# Refining a nanobody against a bacterial TPR protein

The nanobody covers a mostly helical surface on a tetratricopeptide (TPR_1) repeat-containing protein from Hallella multisaccharivorax, where nonpolar side chains lie among acids and lysines. All structures and binding outcomes here are computed, and none has been measured in an experiment.

Target sequence: MGNMLLNEKKNTEDALKYFNKVLEYHPDNAVALANIGVAMTKQSNYDDAIIFFAKSIKADSKYANGYHGLALCYYNLQDYQKAFDISQDGLHKSVMSPENPNVYSQLCQLSINSAQHIVKNTDYSEVRNSIIDEL

Starting nanobody: EVKLVESGGGLVQPGGSLRLSCAASGSILPPKLMGWYRQTPGKQRDLVADILSTGFKTYGDSVKGRFTISRDNTKNTVYLQMNSLKPEDTAVYYCYGLNRRVEEYWGQGTQVTVSS

Folding the sequences together gives this model.
């Protein structure tokens, strides 16, 4: 329900209003915290989004959307090691949520994409250094 | 890394006020979020209040309207003004910090006692 509201500009603002209201009564509600993080990600405010996703995980260490959102922030910031580590944490610690049945698959895909960037950077660096050594 | 140093705790009568402060020092990656948790014996730490470097604030239900959190980003210092104190506010108050790499920092705690 709340996730559909974050797919549109108007609905993003309405979703922020709704989840901020939830936090007034339940300041450690993991779902509300994560969805505020999603809204901030859509605004490209990754530094604040990271904090809200981290608060979401602290509130519920089994809530997979917190891990996915956090890892995606680091992925968008091109911190692929951090994105990989966090998506792996999510795969090990979280359970599927009725609100996002695909989140486990999303964590898997993000873990793979992050690892591919890590390997690509390592392979290029090793090949380059090998060529330099032969000179 | 980051070191959190609390001050301002103590003994106060019901209805009184205290002001806690916590300075973050060290590390080149200062906390994005700073705040306060409190703990009574045998219970888990509960959020009292926190504040982002951008000024966004969150309060626990039991302190809303009585406590005010503020932050000086130039000193990396967070303040908690505690008004209308009640005996149930008696606890160890811990400074908390969280940076953009999700590294958590805790102070050693300062005792606040509200008693006649």
């Amino acid at each position: 329900m709340g996730n559909m509201l974050l797919n549109e500009k108007k609905n993003t603002e309405d979703a922020l209003k709704y989840f901020n209201k939830v936090l007034e009564y339940h300041p450690d509600n993991a779902v509300a915290l994560a969805n505020i993080g999603v809204a901030m990600t859509k605004q490209s405010n990754y530094d604040d989004a990271i904090i809200f996703f981290a608060k979401s995980i602290k509130a519920d260490s089994k809530y997979a959307n917190g891990y996915h959102g956090l890892a995606l922030c680091y992925y968008n910031l091109q911190d692929y090691q951090k994105a990989f580590d966090i998506s792996q944490d999510g795969l090990h610690k979280s359970v599927m949520s009725p609100e996002n049945p695909n989140v486990y698959s999303q964590l898997c895909q993000l873990s793979i994409n992050s690892a591919q960037h890590i390997v690509k950077n390592t392979d290029y660096s090793e090949v380059r250094n090998s060529i330099i050594d032969e000179l | 890394e980051v070191k959190l140093v609390e001050s301002g705790g103590g003994l106060v009568q019901p209805g009184g006020s205290l002001r806690l402060s916590c300075a973050a020092s060290g590390s080149i990656l200062p906390p994005k979020l700073m705040g306060w948790y409190r703990q009574t014996p045998g219970k888990q730490r509960d959020l009292v209040a926190d504040i982002l470097s951008t000024g966004f604030k969150t309060y626990g239900d039991s302190v809303k309207g009585r406590f005010t959190i503020s932050r000086d980003n130039t000193k990396n210092t967070v303040y908690l003004q505690m008004n209308s104190l009640k005996p149930e506010d008696t606890a160890v108050y811990y400074c908390y910090g969280l940076n953009r790499r999700v590294e958590e920092y805790w102070g050693q705690g300062t005792q606040v006692t509200v008693s006649s």

Residues are numbered sequentially along each chain, without an antibody numbering scheme.

The target's I51 sits at the center, touched by binder K32 and L33 from CDR1, L52 from CDR2 and L98 from CDR3. Nearby, the target's F52 meets binder L52 and F56, while its A54 and L70 meet V102. Salt bridges link binder R100, K32 and R101 to the target's D47, D48 and D79, respectively, and binder D50 and E104 to its K55 and K58.

Each variant changes the nanobody and is compared with the reference, the best design so far, beginning with the starting sequence.

## Variant 1

D50->N + L52->A + N99->G is predicted to bind far worse. The model cannot place this variant reliably, so explanations rest on the old contacts. In CDR2, asparagine removes the charge that pairs with the target's K55, and alanine is probably too short to cover its I51 and F52 as leucine does. Glycine may also loosen CDR3. The starting design remains the reference.

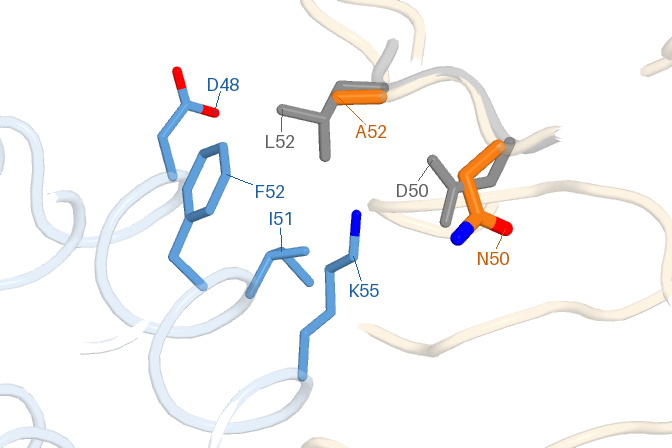
L52->A and D50->N laid onto the reference pose near target D48, I51, F52 and K55, with old side chains gray, new ones orange and target residues blue. The close-ups each come from a single predicted structure, whose polar contacts are dashed; the text goes by what most predictions agree on, which may be fewer bonds.

## Variant 2

K32->Y + T54->S + F56->I outperforms the reference in silico. Y32 gives up lysine's salt bridge to the target's D48 but hydrogen-bonds to it instead, and lies against D47, D48 and I51. In CDR2, S54 forms a hydrogen bond to D48, which threonine only grazes, and I56 preserves the contact with the target's F52.

Binder L52 also reaches D48, while framework Y37 stops resting on the target's K58. A closer fit around D48 may explain the gain, though no single change can be credited. All three carry forward in the new reference.

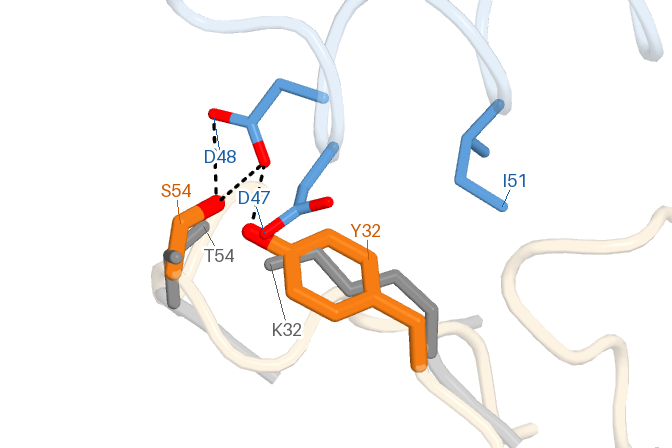
K32->Y and T54->S beside target D47, D48 and I51.

## Variant 3

S54->V + T58->D + N99->F is computed to be strongly unfavorable, and no dependable pose emerges. Valine lacks the hydroxyl that S54 offers the target's D48. Binder T58, hydrogen-bonded to the target's K55 in the reference, becomes an acid that could in principle pair with that lysine, but any benefit is hidden. Phenylalanine adds bulk at a CDR3 position on the fringe of the interface.

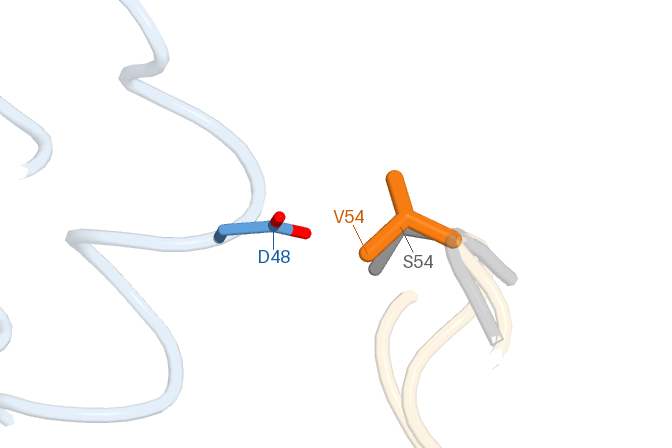
S54->V superposed on the reference pose, next to target D48.

## Variant 4

With Y32->F + D50->N + R100->A, predicted binding is much worse, and the nanobody's position becomes uncertain. Each change removes a polar group in use: the hydroxyl that bonds to the target's D48, the acid facing its K55 and the positive charge facing its D47. These losses plausibly add up.

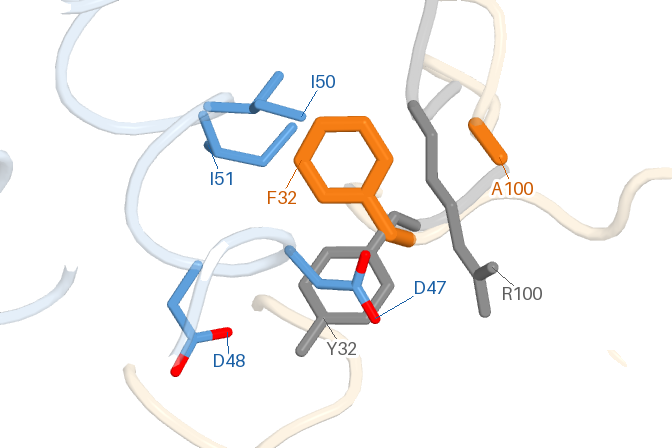
Y32->F and R100->A overlaid on the reference pose, with target D47, D48, I50 and I51.

## Variant 5

L33->S + L98->I + R100->H underperforms by a wide margin in silico, with no trustworthy pose. Both leucines rest on the target's I51, and L33 also touches its K55. Serine offers little nonpolar surface, and isoleucine branches closer to the backbone, which may alter the fit. Histidine, shorter than arginine and mostly neutral, is unlikely to keep the salt bridge to the target's D47.

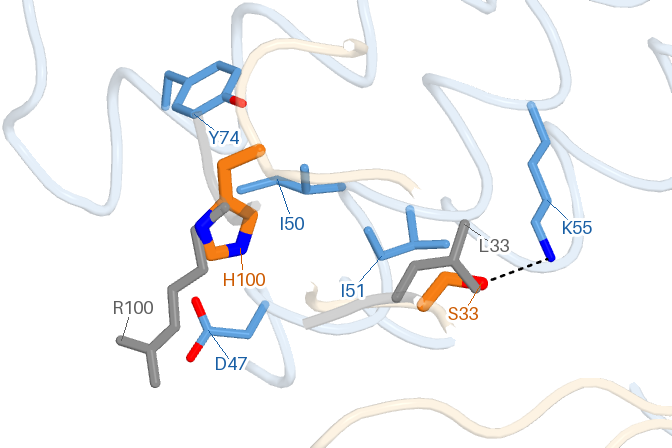
R100->H and L33->S with target D47, I50, I51, K55 and Y74.

## Variant 6

The combination S54->N + Y96->L + N99->E is predicted to bind far worse and yields no settled arrangement. Asparagine can donate a hydrogen bond, but may not fit where serine meets the target's D48. In CDR3, Y96 only brushes the target's K58 and N99 its I51, so their contacts explain little. The new acid might also be unwelcome near the target's aspartates.

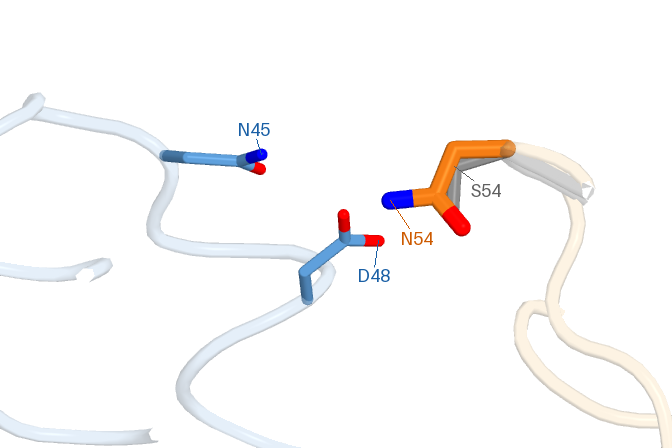
S54->N placed on the reference pose, near target N45 and D48.

## Variant 7

L33->K + R100->L + V102->G is computed to be highly unfavorable, leaving the binding mode unresolved. Lysine puts a positive charge where L33 touches the target's I51 and its similarly charged K55. Leucine cannot replace R100's salt bridge to the target's D47, and glycine removes the side chain covering its A54 and L70. Any of these could contribute.

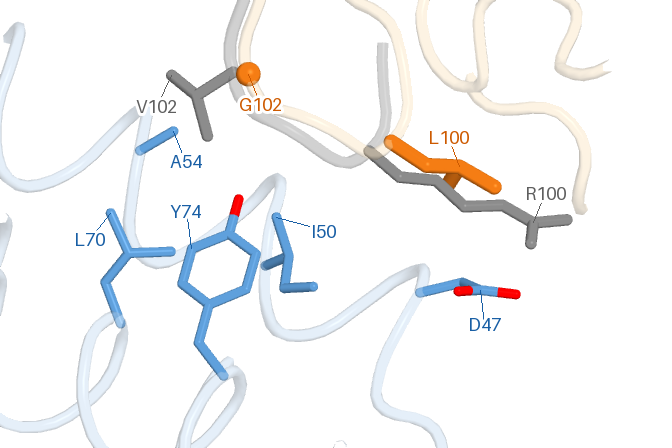
R100->L and V102->G mapped onto the reference pose, with target D47, I50, A54, L70 and Y74.

## Variant 8

D50->E + L52->M + R101->K falls far short of the reference in silico, and the model finds no convincing placement. Each change keeps its chemical class but alters shape or reach. D50 pairs with the target's K55, L52 fits against its D48, I51 and F52, and R101 pairs with its D79. The result suggests that geometry matters at one or more of these positions.

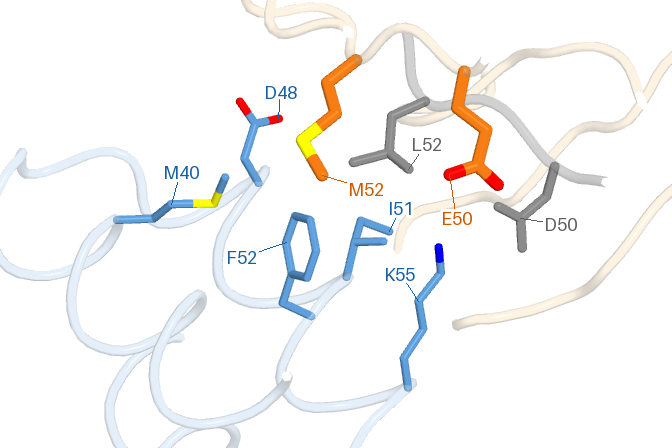
L52->M and D50->E among target M40, D48, I51, F52 and K55.

## Variant 9

For S54->H + I56->M + N99->W, binding is predicted to be much worse, with no reliable structure to inspect. Histidine may crowd the spot where serine bonds to the target's D48, and methionine puts a more flexible chain against its F52. Tryptophan might also be hard for CDR3 to accommodate.

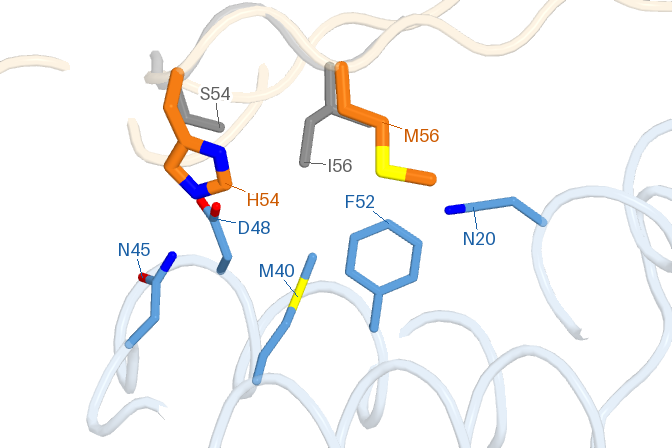
I56->M and S54->H laid onto the reference pose, near target N20, M40, N45, D48 and F52.

## Variant 10

I28->T + L29->E + Y32->N, all in CDR1, underperforms in silico. N32 still touches the target's I51 and hydrogen-bonds to the backbone of D47, but loses tyrosine's packing on both aspartates and its bond to D48. That smaller footprint is a likely cause. Positions 28 and 29 make no lasting target contact before or after, though they could affect the loop's shape.

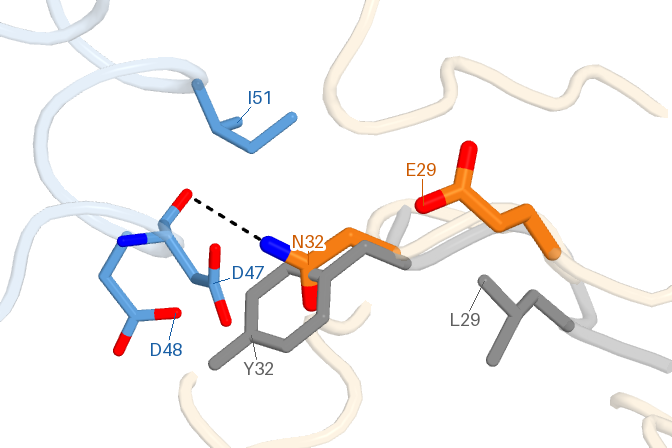
Y32->N and L29->E, shown with target D47, D48 and I51.

## Variant 11

L29->D + P30->L + N99->T is predicted to bind better. The contacts do not explain why: CDR1 positions 29 and 30 have no steady hold on the target in either design, and T99 grazes the target's I51 just as asparagine does. An indirect effect on loop shape is possible, since replacing proline frees the backbone. This variant becomes the reference, with all three changes retained.

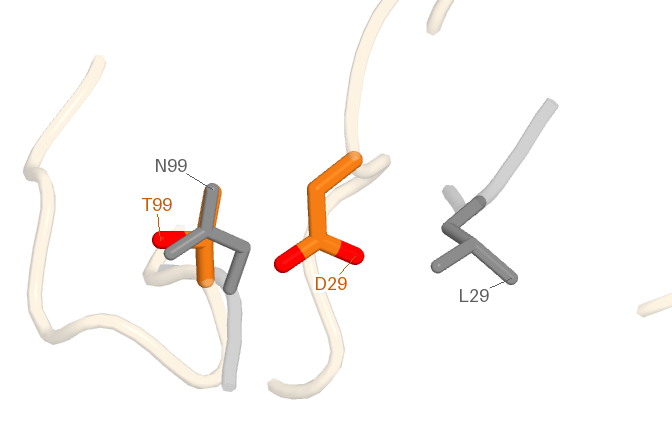
N99->T and L29->D, with no target residue near enough to be drawn.

## Variant 12

The CDR3 changes L98->F + R101->Y + V102->M are computed to be very unfavorable, and the pose becomes uncertain. Tyrosine removes R101's like-charge encounter with the target's K82, but also its salt bridge to D79. Larger side chains may fit poorly where L98 meets the target's I51 and V102 meets its A54 and L70.

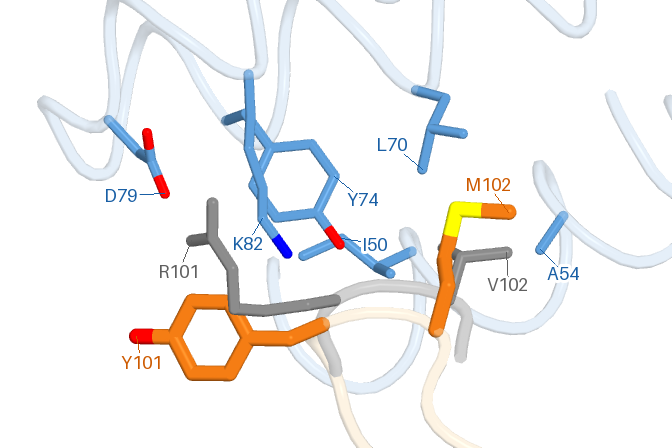
R101->Y and V102->M with target I50, A54, L70, Y74, D79 and K82.

## Variant 13

I28->T + Y32->R + S53->T is predicted to bind worse. R32 forms salt bridges with the target's D47 and D48 and still touches I51, but no longer packs on D48. Tyrosine's broad ring may suit this spot better than an added charge. Binder positions 28 and 53 stay out of steady contact, yet could share the blame through effects on their loops.

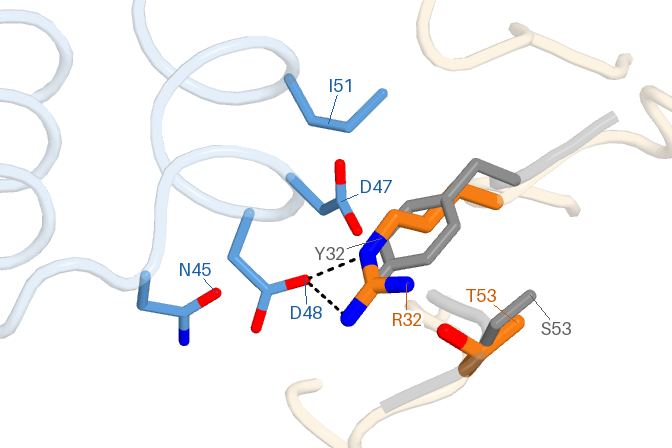
Y32->R and S53->T near target N45, D47, D48 and I51.

## Variant 14

Y32->K + Y96->K + R100->M underperforms the reference in silico. K32 restores the original salt bridge to the target's D48, but neither it nor binder L52 now packs on that residue. K96 brings a like charge close to the target's K58. M100 keeps the packing on the target's D47 and the backbone hydrogen bond to its Y74, but loses the salt bridge. Each is a plausible cost.

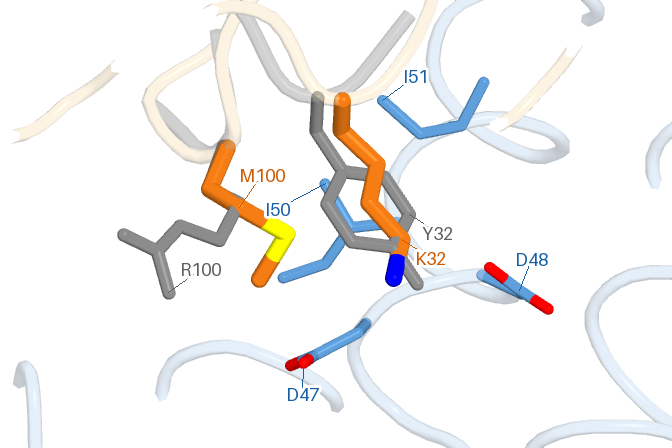
Y32->K and R100->M beside target D47, D48, I50 and I51.

## Variant 15

Y32->F + S54->P + R100->M is computed to be severely unfavorable, with no credible pose. Both hydroxyls that bond to the target's D48 disappear, along with the charge facing its D47, and proline constrains CDR2. Variant 14 holds a pose with M100, so the changes at 32 and 54 probably contribute to this larger loss.

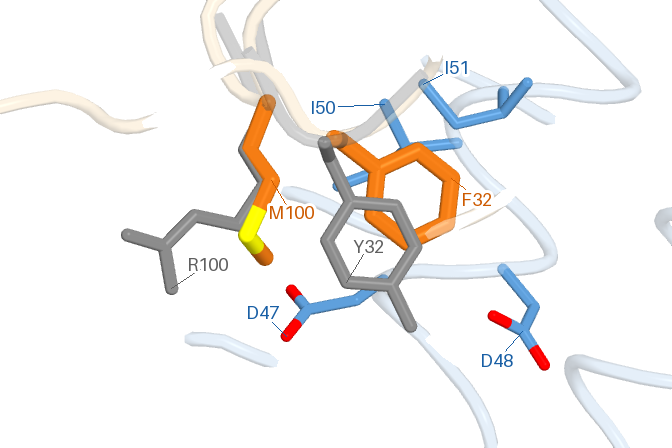
R100->M and Y32->F superposed on the reference pose, with target D47, D48, I50 and I51.

## Variant 16

L52->P + Y96->W + R100->G is predicted to bind far worse, and the nanobody shifts on the target. P52 touches only I51. G100 retains the backbone hydrogen bond to the target's Y74 but nothing with D47, and binder Y32 loses its hold on both D47 and D48.

New contacts appear: binder W96 rests on the target's K58, L98 reaches its A54, and R101 forms a salt bridge with its D85. They apparently cannot make up for the losses at the two aspartates.

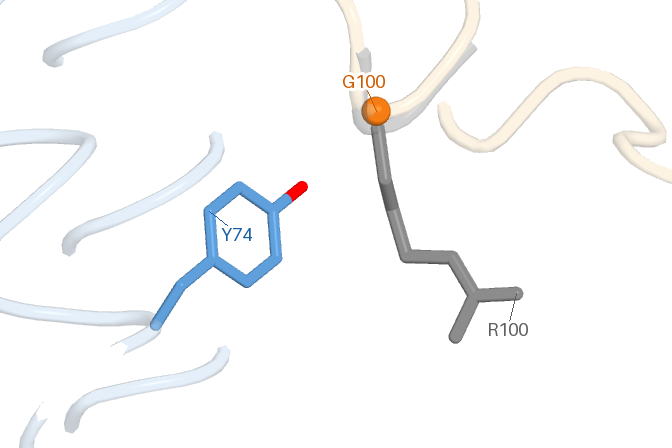
R100->G near target Y74, with the old binder laid onto the new pose.

## The best design

Variant 11 is the best overall, carrying L29->D + P30->L + K32->Y + T54->S + F56->I + N99->T. It is predicted to bind far better than the starting nanobody, and its interface is modelled with confidence.

Final nanobody: EVKLVESGGGLVQPGGSLRLSCAASGSIDLPYLMGWYRQTPGKQRDLVADILSSGIKTYGDSVKGRFTISRDNTKNTVYLQMNSLKPEDTAVYYCYGLTRRVEEYWGQGTQVTVSS

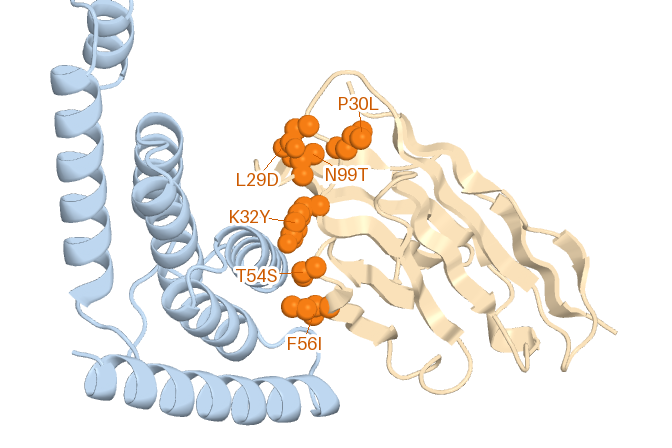
The whole final complex, with the target pale blue, the binder pale orange and side chains that differ from the start as orange spheres.

## What this target wants from a binder

The predictions favor a binder that engages the target's D47 and D48 closely. Tyrosine at binder position 32 covers both, and it joins a small serine at 54 in hydrogen-bonding to D48. Arginine at 100 supplies the salt bridge to D47.

The nonpolar surface appears to want aliphatic side chains of moderate size: leucines at 33, 52 and 98 around the target's I51, isoleucine at 56 on its F52, and valine at 102 on its A54 and L70. Around these, the favored design pairs binder D50, R101 and E104 with the target's K55, D79 and K58, respectively.

The predictions argue against removing the hydroxyls at 32 and 54, neutralizing 50, 100 or 101, markedly resizing the nonpolar contacts, or placing lysines beside the target's own. Because every variant combines several changes, these preferences are inferences from groups of changes, and no position has been tested alone.